A nanobody against a helical bacterial protein: reading an interface one mutation at a time

The target was a DUF3077 domain-containing protein from Pseudomonas, with this sequence: MSFDDSEPVDNANHVAVLQVELATTLLRREWKKVLQAIERAPNQKMLVHTASVAHGFALGLLAGEIITTRGYQAMTALISKAELMMHAELSSKSK
The binder was a nanobody, a single antibody domain, and its starting sequence was: QVKLEESGGGLVQAGRSLRLSCAASEHLSSLRTMGWFRQAPGKERESVAVINVGNDATSYADSVKGRFTISRDNAKKTLYLQMNSLKPEDTAVYYCAAISRDPSQPPSWGQGTQVTVSS

Folding the sequences together gives this model.
């Protein structure tokens, strides 16, 4: 059966892709840290900061050929989801 | 700051389809992230679908995977949510949201559009 990494609607396995591509304990730990920082942002300013750091981390790994385009898409999808979820949560608190 | 306006909500029968639109006041290239959220009465707001504008990477809630599709049209400055095989559980107010690439811009939300799915 064909490998279908080009169909984003059916690719719910972003976590699984990254488990394969992040080959070292250090890479997996630092990835977890940047993602968790977004989820723990205490305000909108820190949300912007932590999301920017996470995007820079993902872009740096892509540019260094440590992850593939598929890994990069998986990272940016997870970052974007965390960013908007925290955005929504912080916005509802301000009401 | 980008302004967002949702449209396309309404009352539909279960099993049918509906397409939501979110018109943005700026070119989508000025945005980092867009997405759809929903809130049903008595429930917390939840993420439905999110897209990274730079590379179109997407993420979906498990409850809508395979039924809903997020997409965008840069020329029309519009984000879409195609909702197929609708269920009564999809009944909610649907919100469009965006985060600007400019970190000095506050986050943007639309006013919401009601989707009601009857059995």
């Amino acid at each position: 059966m064909s490998f279908d990494d080009s169909e984003p609607v059916d690719n719910a396995n972003h976590v699984a892709v990254l488990q394969v591509e992040l080959a070292t304990t250090l890479l997996r730990r630092e990835w977890k840290k940047v993602l968790q920082a977004i989820e723990r942002a205490p305000n909108q300013k820190m949300l912007v900061h932590t999301a920017s750091v996470a995007h820079g981390f993902a872009l740096g790994l892509l540019a260094g050929e440590i992850i593939t385009t598929r890994g990069y898409q998986a990272m940016t999808a997870l970052i974007s989801k965390a960013e908007l979820m925290m955005h929504a949560e912080l916005s509802s608190k301000s009401k | 700051q980008v302004k967002l306006e949702e449209s396309g909500g309404g009352l539909v029968q279960a099993g049918r389809s509906l397409r939501l639109s979110c018109a943005a006041s700026e070119h989508l290239s000025s945005l980092r992230t867009m997405g759809w959220f929903r809130q049903a009465p008595g429930k917390e707001r939840e993420s439905v679908a999110v897209i990274n504008v730079g590379n179109d990477a997407t993420s979906y809630a498990d409850s809508v995977k395979g039924r809903f599709t997020i997409s965008r049209d840069n020329a029309k400055k519009t984000l879409y949510l195609q909702m197929n095989s609708l269920k009564p559980e999809d009944t909610a107010v649907y919100y469009c949201a965006a985060i600007s690439r400019d970190p000095s811009q506050p986050p943007s939300w639309g006013q919401g559009t009601q989707v009601t799915v009857s059995s």

Every structure and outcome described here was computed by a structure prediction model, and none was measured in an assay. Whether any of these nanobodies really binds is unknown. Residues are numbered sequentially along each chain as shown, not by an antibody scheme.

The modelled site lay mostly on helices of the target. One helical stretch, running from Gln73 to Ala88, offered a mixed surface: small residues such as Ala77 and Ser80, the greasy Leu84 and Met85, and the charged Lys81 and Glu83. Gln44, Val48 and His55 lay on helix nearby, and Val9 and Asp10 came from a loop. In the starting nanobody, CDR1 placed Arg32 in a salt bridge with the target's Glu83. CDR2 laid Val50 against Ser80, Lys81 and Leu84, and Ala57 against Gln73 and Ala77. In CDR3, Ile99 sat against Glu83, Leu84 and His87, and Pro107 against Gln44 and His87. The starting nanobody was the first current lead, and each mutant was compared with the lead of its moment.

The first mutant carried two mutations: leucine in place of Thr33 in CDR1, and threonine in place of Ala57 in CDR2. Thr33 had touched the target's Ser80 and Leu84 and hydrogen-bonded to Glu83, while Ala57 had rested on Gln73 and Ala77. Predicted affinity decreased greatly, and the lead stayed as it was. The model could not place this mutant reliably on the target, so its new contacts are unknown. Leucine cannot replace threonine's side-chain hydrogen bond, which may have contributed, but the pair does not show which mutation did the harm.

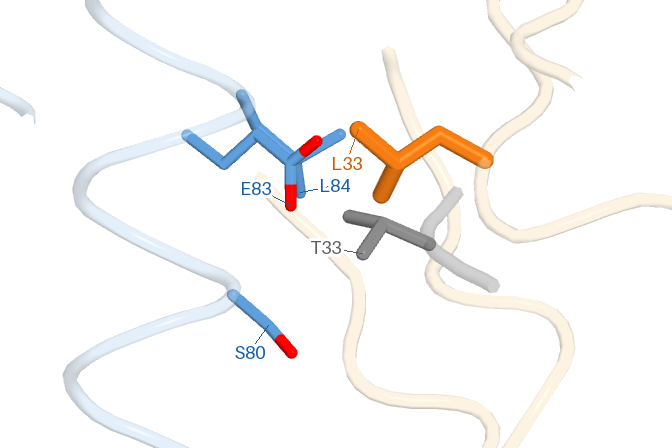
Leucine in place of Thr33, with the old side chain in gray, the new one in orange, and the target's Ser80, Glu83 and Leu84 in blue. Each close-up shows one of several predicted models, with close polar atoms joined by dashes; the text goes by what most predictions agree on, which may be fewer bonds.

The second mutant had leucine in place of Pro107, a CDR3 residue that had touched the target's Gln44 and His87. The mutation was predicted to strengthen binding by a large margin, and this mutant became the current lead. Leu107 lay against His87 and Ala88, giving up Gln44. Elsewhere, the backbone of Asn55 gained a hydrogen bond to Gln73, and Phe37 lost its contact with Met85. A likely reason is that leucine's flexible, nonpolar side chain suited the nonpolar Ala88.

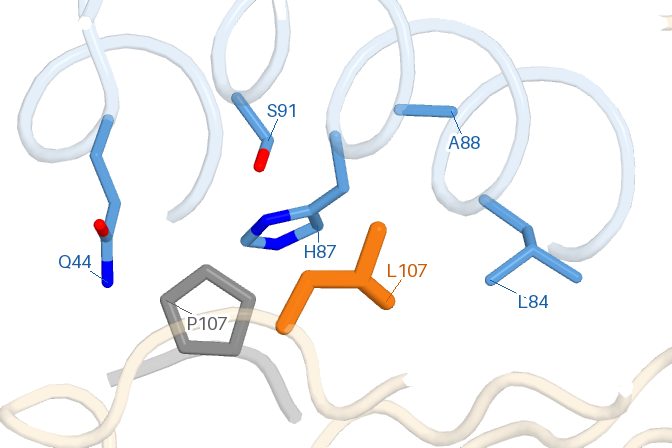
Leucine in place of Pro107, with the target's Gln44, Leu84, His87, Ala88 and Ser91.

Next came aspartate in place of Ala57 in CDR2. In the current lead this small alanine rested on the target's Gln73, Thr76 and Ala77. The mutation was predicted to be very harmful, and the lead was kept. No dependable placement emerged, so there are no new contacts to read. Aspartate is both larger and negatively charged, and either property could plausibly be unwelcome where a small nonpolar side chain had sat against Ala77.

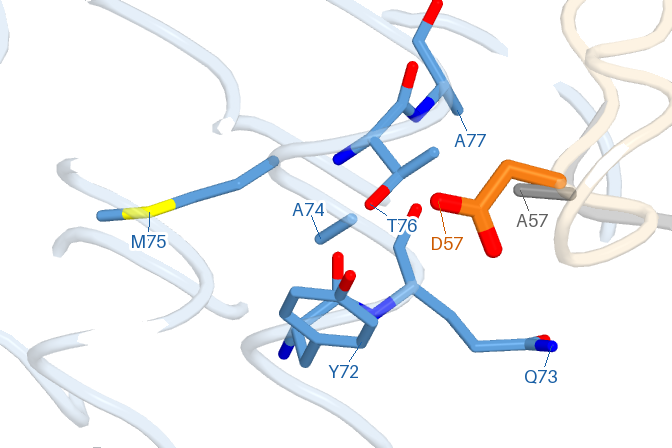
Aspartate in place of Ala57, laid onto the earlier design's pose, with the target's Tyr72, Gln73, Ala74, Met75, Thr76 and Ala77.

Position 107 was then changed again, with glycine in place of Leu107, whose side chain had covered the target's His87 and Ala88. Binding was predicted to weaken, though not as drastically as with aspartate at position 57, and the lead did not change. Gly107 made only slight contact with His87. Arg32 gained a hydrogen bond to Ser52 and contact with His55, and Thr33 gained a hydrogen bond to Ser80, yet these did not make up the difference. The probable cause is the loss of leucine's nonpolar side chain, since glycine has none to offer.

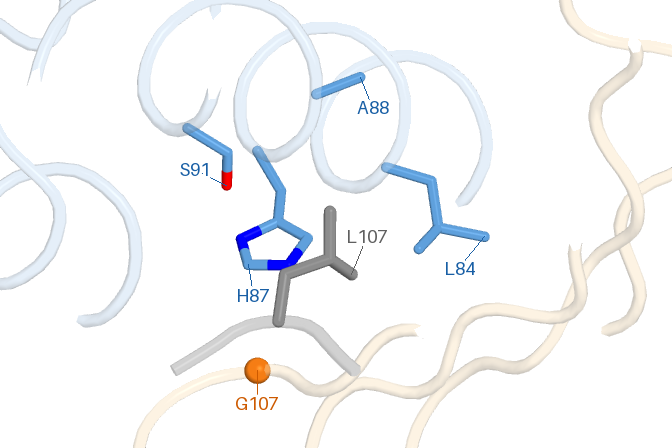
Glycine in place of Leu107, with the target's Leu84, His87, Ala88 and Ser91.

Another mutant combined leucine in place of Val50, in CDR2, with valine in place of Ile99, in CDR3. Val50 had touched the target's Ser80, Lys81 and Leu84; Ile99 had touched Glu83, Leu84 and His87. Together the mutations were expected to hurt badly, and the lead remained. The mutant had no reliable modelled position. Both swaps kept a nonpolar side chain and altered its size or shape, so fit may matter here, but the two effects cannot be separated.

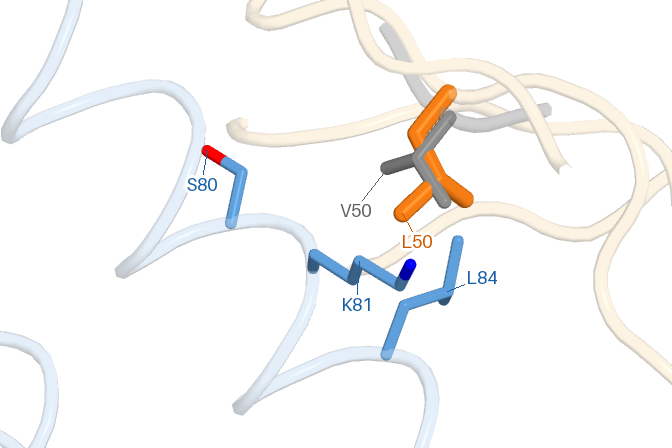
Leucine in place of Val50, with the target's Ser80, Lys81 and Leu84.

In the next mutant, arginine stood in place of Ile99, the CDR3 residue that had lain against the target's Glu83, Leu84 and His87. Predicted affinity decreased, and the lead was retained. The nanobody also settled in a different pose. There Arg99 formed a salt bridge with Glu89, hydrogen-bonded to the backbone of Glu39 and touched Met86, but it also came close to Lys93, which carries the same positive charge. Replacing a nonpolar side chain with a charged one probably cost the original contact with Leu84.

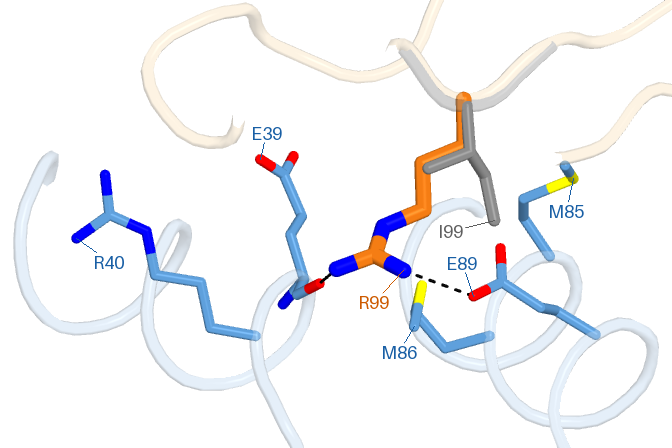
Arginine in place of Ile99, with the old binder laid onto the new pose and the target's Glu39, Arg40, Met85, Met86 and Glu89.

Two mutations followed together: histidine in place of Thr33 and tryptophan in place of Asn55. Thr33 had touched the target's Ser80 and Leu84. Asn55, in CDR2, had touched Thr76 and hydrogen-bonded to Gln73 through its backbone. The pair was predicted to weaken binding severely, leaving the lead in place. The model again gave no trustworthy placement. Both new side chains are bulkier than the old ones, so crowding is possible, but neither mutation can be singled out.

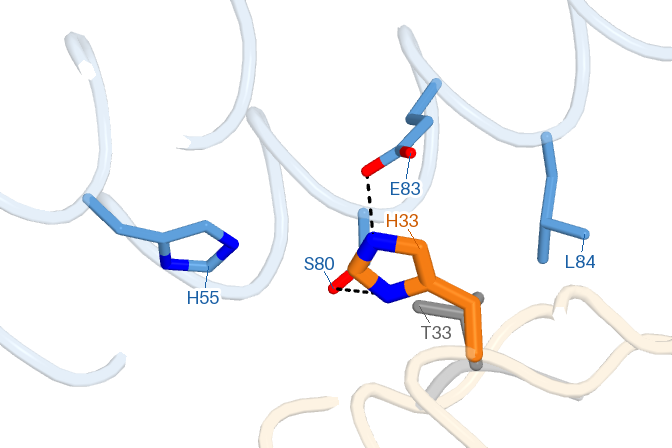
Histidine in place of Thr33, with the target's His55, Ser80, Glu83 and Leu84.

The following mutant had aspartate in place of Val50, which had touched the target's Ser80, Lys81 and Leu84. This mutation was predicted to be harmless: affinity came out about the same, and the lead was not replaced. Asp50 kept contact only with Lys81. Attraction between its negative charge and the positive charge of Lys81 may have offset the contacts lost at Ser80 and Leu84.

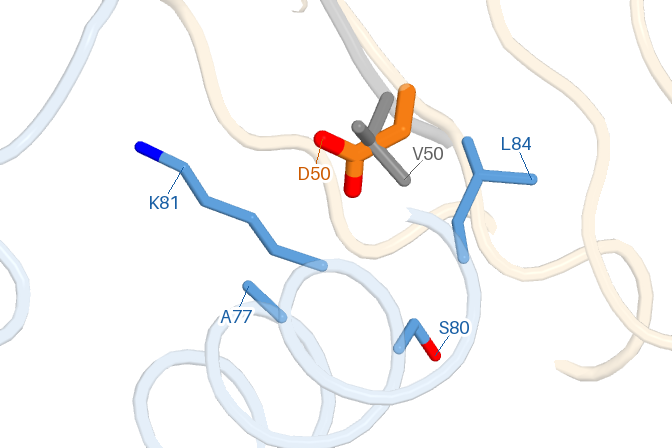
Aspartate in place of Val50, with the target's Ala77, Ser80, Lys81 and Leu84.

Arginine was then tried in place of Ser59 in CDR2. Ser59 had hydrogen-bonded to the target's Asn11 and to the backbone of Ala77, and had touched Lys81. A large drop in predicted affinity followed, so the lead was unchanged. No position on the target could be assigned with any assurance. One plausible cause is repulsion, since arginine and the neighboring Lys81 are both positively charged.

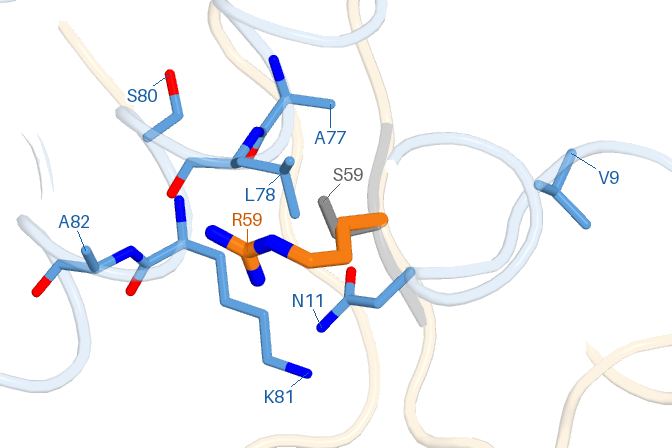
Arginine in place of Ser59, laid onto the earlier design's pose, with the target's Val9, Asn11, Ala77, Leu78, Ser80, Lys81 and Ala82.

A further pair put leucine in place of Ala57 and phenylalanine in place of Ile99. Ala57 had rested on the target's Gln73, Thr76 and Ala77, and Ile99 on Glu83, Leu84 and His87. The double mutant was predicted to bind far less well, and the lead held. Its pose was too uncertain to interpret. Both replacements were nonpolar but larger, which points to limited space at one position or both without saying which.

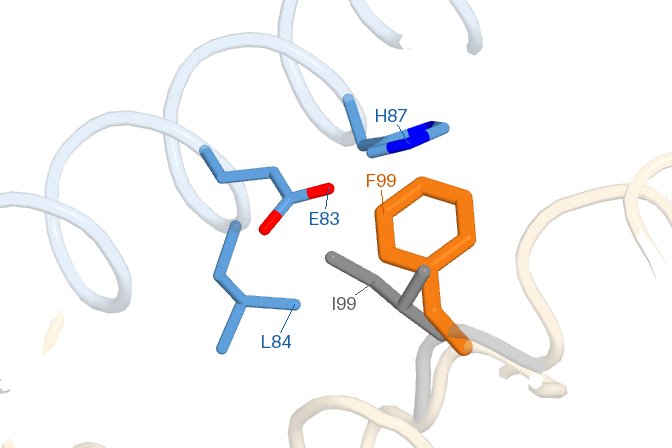
Phenylalanine in place of Ile99, laid onto the earlier design's pose, with the target's Glu83, Leu84 and His87.

The next mutant carried serine in place of Asn52 and asparagine in place of Leu107. Asn52, in CDR2, had touched the target's Thr76 and hydrogen-bonded to Ser80; Leu107 had covered His87 and Ala88. Predicted affinity decreased greatly, and the lead stood. Ser52 made only faint contact with the target, while Asn107 hydrogen-bonded to Gln44 and His87. Arg32 gained a hydrogen bond to Ser52, Phe37 touched Met85 and Trp109 touched His87, but the backbone bond from Asn55 to Gln73 disappeared. The new polar contacts evidently did not compensate, perhaps because the bond to Ser80 and the contact with Ala88 had both gone.

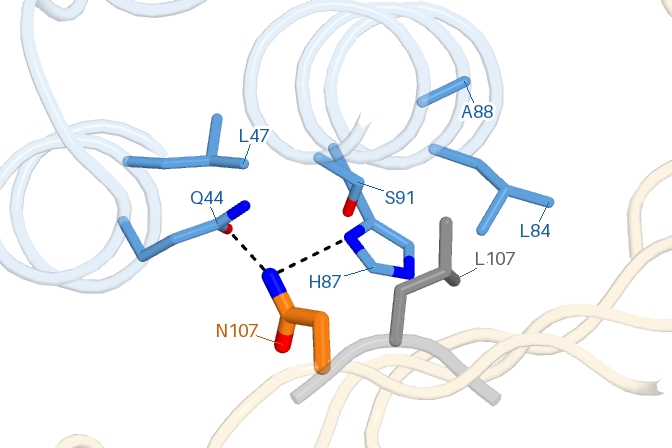
Asparagine in place of Leu107, with the target's Gln44, Leu47, Leu84, His87, Ala88 and Ser91.

Glutamine in place of Asn52 was then paired with tyrosine in place of Ile99. The same asparagine had its hydrogen bond to the target's Ser80 and its contact with Thr76, and the isoleucine its contacts with Glu83, Leu84 and His87. The combination was expected to hurt, and by a wide margin; the lead carried on. Without a reliable pose, the contacts cannot explain the result. Both side chains had become longer or larger, but the share of each is unknown.

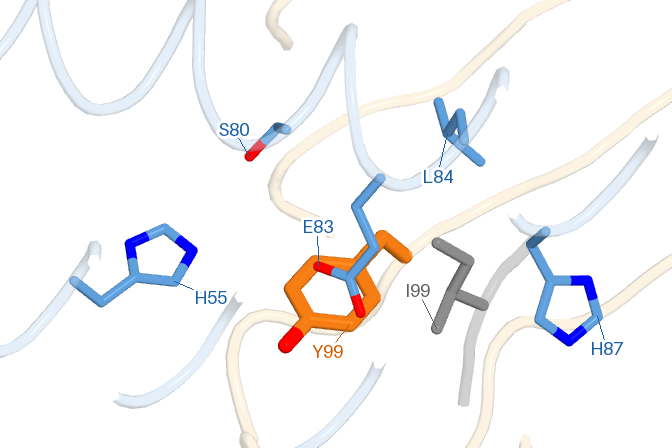
Tyrosine in place of Ile99, with the target's His55, Ser80, Glu83, Leu84 and His87.

Histidine in place of Thr33 returned, now with tyrosine in place of Ser59. Thr33 had touched the target's Ser80 and Leu84, and Ser59 had hydrogen-bonded to Asn11 and the backbone of Ala77 while touching Lys81. Together they were predicted to be very harmful, and the lead was kept. His33 hydrogen-bonded to Ser80 and Glu83 but no longer touched Leu84. Tyr59 touched Leu78 and Lys81 without the hydrogen bonds of serine, and Phe37 exchanged Ala88 for Met85. The lost bonds at position 59 may have contributed, though the contacts do not fully account for so large a drop.

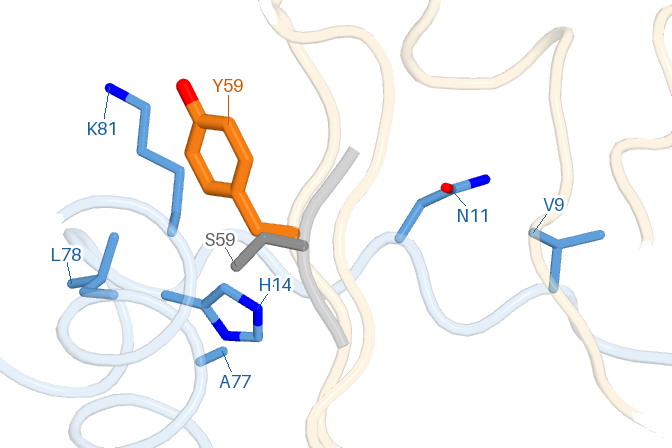
Tyrosine in place of Ser59, with the target's Val9, Asn11, His14, Ala77, Leu78 and Lys81.

In CDR1, phenylalanine was placed in place of Arg32, which had formed a salt bridge with the target's Glu83. The mutation was predicted to weaken binding greatly, and the lead did not move. Phe32 found no steady contact on the target. The likely reason is simple: phenylalanine carries no charge with which to pair with Glu83.

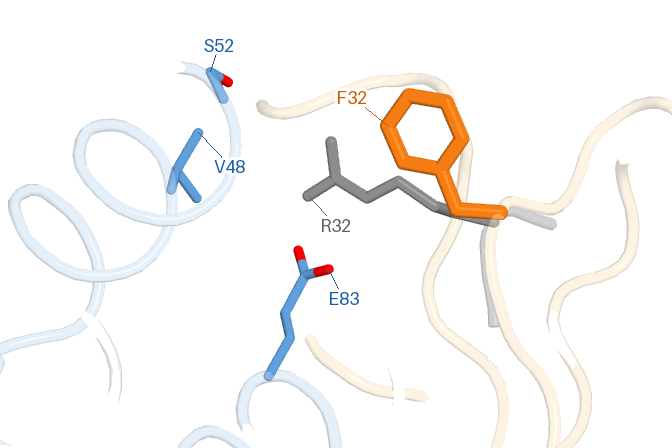
Phenylalanine in place of Arg32, with the target's Val48, Ser52 and Glu83.

Lysine in place of Val50 came together with arginine in place of Ile99. Val50 had touched the target's Ser80, Lys81 and Leu84, and Ile99 had touched Glu83, Leu84 and His87. Predicted affinity fell sharply, so the lead was retained. No credible placement was obtained. A positive charge beside Lys81 would be expected to repel it, but arginine at position 99 was present too, and the pair leaves their effects entangled.

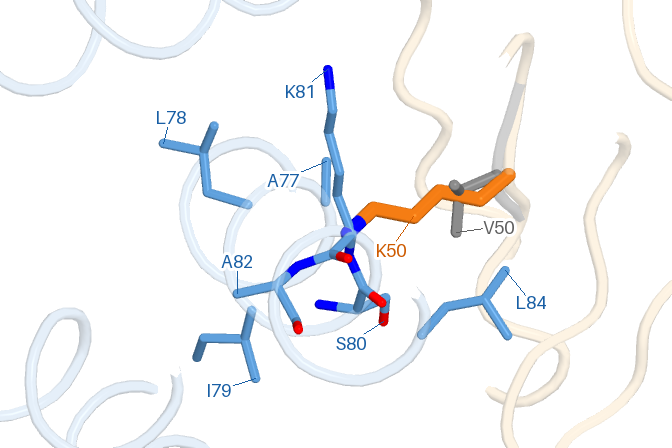
Lysine in place of Val50, laid onto the earlier design's pose, with the target's Ala77, Leu78, Ile79, Ser80, Lys81, Ala82 and Leu84.

Another double mutant had isoleucine in place of Ser59 and glutamate in place of Pro106. Ser59 had hydrogen-bonded to the target's Asn11 and the backbone of Ala77 and had touched Lys81; Pro106, in CDR3, had only grazed Gln44. The pair was predicted to be helpful, and this mutant became the current lead. Ile59 lay against Asn11, His14, Ala77, Leu78 and Lys81, while Glu106 still only grazed Gln44. The backbone bond from Asn55 to Gln73 was lost. Broader nonpolar contact from isoleucine is a reasonable explanation, but the mutations were not tested apart.

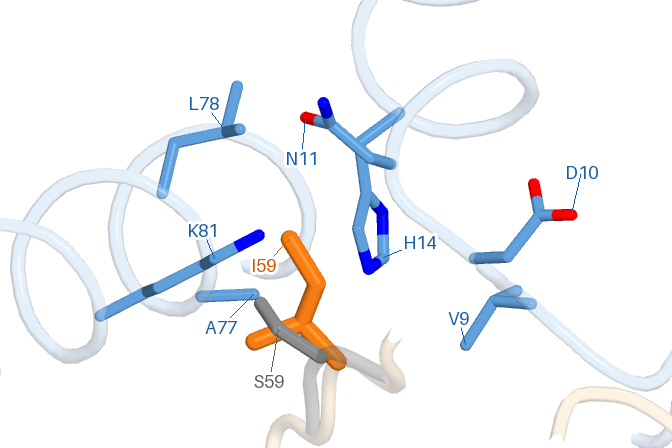
Isoleucine in place of Ser59, with the target's Val9, Asp10, Asn11, His14, Ala77, Leu78 and Lys81.

Leucine in place of Thr33 was next combined with arginine in place of Ile99. Thr33 had touched the target's Ser80 and Leu84, and Ile99 had touched Glu83, Leu84 and His87. The double mutant was predicted to bind much more weakly, and the lead stayed. Leu33 touched Ser80, Glu83 and Leu84, whereas Arg99 touched and hydrogen-bonded to His87 alone. Asn52 and Ala57 gained contact with Thr76, but Asn55 lost its hydrogen bond there. The reduced nonpolar contact at position 99 may have mattered, though the pair does not prove it.

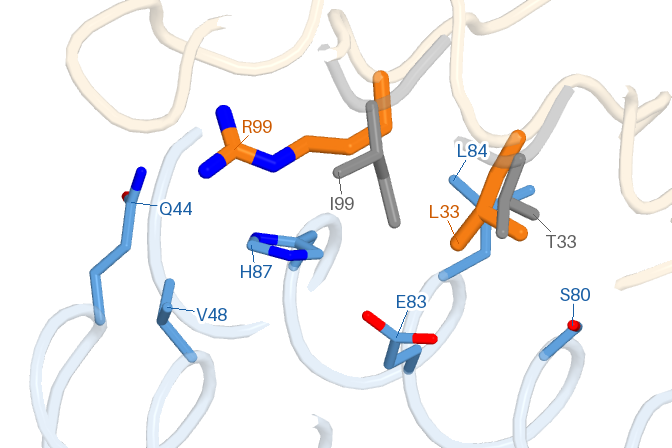
Leucine in place of Thr33 and arginine in place of Ile99, with the target's Gln44, Val48, Ser80, Glu83, Leu84 and His87.

One more mutant joined proline in place of Thr58, in CDR2, with leucine in place of Ala97, in CDR3. The backbone of Thr58 had hydrogen-bonded to the target's His14, and Ala97 had made slight contact with Leu84. Predicted affinity decreased greatly, and the lead was unchanged. Pro58 merely brushed Val9 and His14, while Leu97 lay against Leu84 and Ala88. Arg45 gained a hydrogen bond to Ser92, and Ser47 lost its contact with Met85. Proline's backbone has less capacity for hydrogen bonding, which may explain the lost bond to His14, but leucine at position 97 could also have contributed.

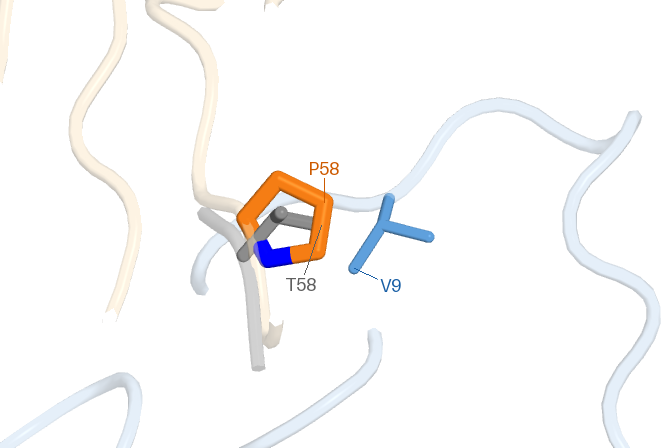
Proline in place of Thr58, with the target's Val9.

The best design overall was therefore the mutant with leucine at position 107, isoleucine at 59 and glutamate at 106, predicted to bind far better than the starting nanobody. Its sequence was: QVKLEESGGGLVQAGRSLRLSCAASEHLSSLRTMGWFRQAPGKERESVAVINVGNDATIYADSVKGRFTISRDNAKKTLYLQMNSLKPEDTAVYYCAAISRDPSQELSWGQGTQVTVSS

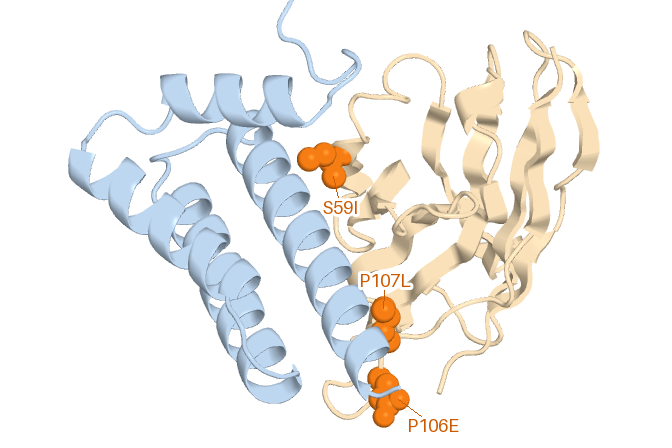
The whole final complex, with the target in pale blue, the binder in pale orange, and the side chains that differ from the start as orange spheres.

The predictions favor a binder that matches this target's mixed helical surface patch by patch. At position 32, they favor a positive charge facing Glu83; the uncharged phenylalanine was costly on its own. At position 107, they favor a nonpolar side chain against His87 and Ala88: leucine surpassed proline, and glycine gave back some of that gain. Asparagine there also fared badly, but only alongside a change at position 52.

Position 57 appears to want a small, uncharged residue beside Gln73 and Ala77. Aspartate failed there alone, and threonine and leucine failed in pairs. Position 59, near Ala77, Leu78 and Lys81, seems to accept isoleucine, although that result came with glutamate at 106. Arginine should be avoided there, and tyrosine is doubtful because it was tried only with another mutation. At position 99, isoleucine remains the best supported choice against Leu84 and His87. Arginine hurt on its own, while valine, phenylalanine and tyrosine appeared only in losing pairs.

Position 50 was more tolerant than its contacts suggested, since aspartate beside Lys81 changed little; leucine and lysine were never tested alone. Thr33, Asn52, Asn55 and the backbone of Thr58 supply polar contacts that are sensible to keep, but their mutations always came in pairs, so their individual worth remains unsettled. Overall, the predictions favor nonpolar side chains against Leu84 and Ala88, charges opposite to those of Glu83 and Lys81, and caution with bulk beside Ala77.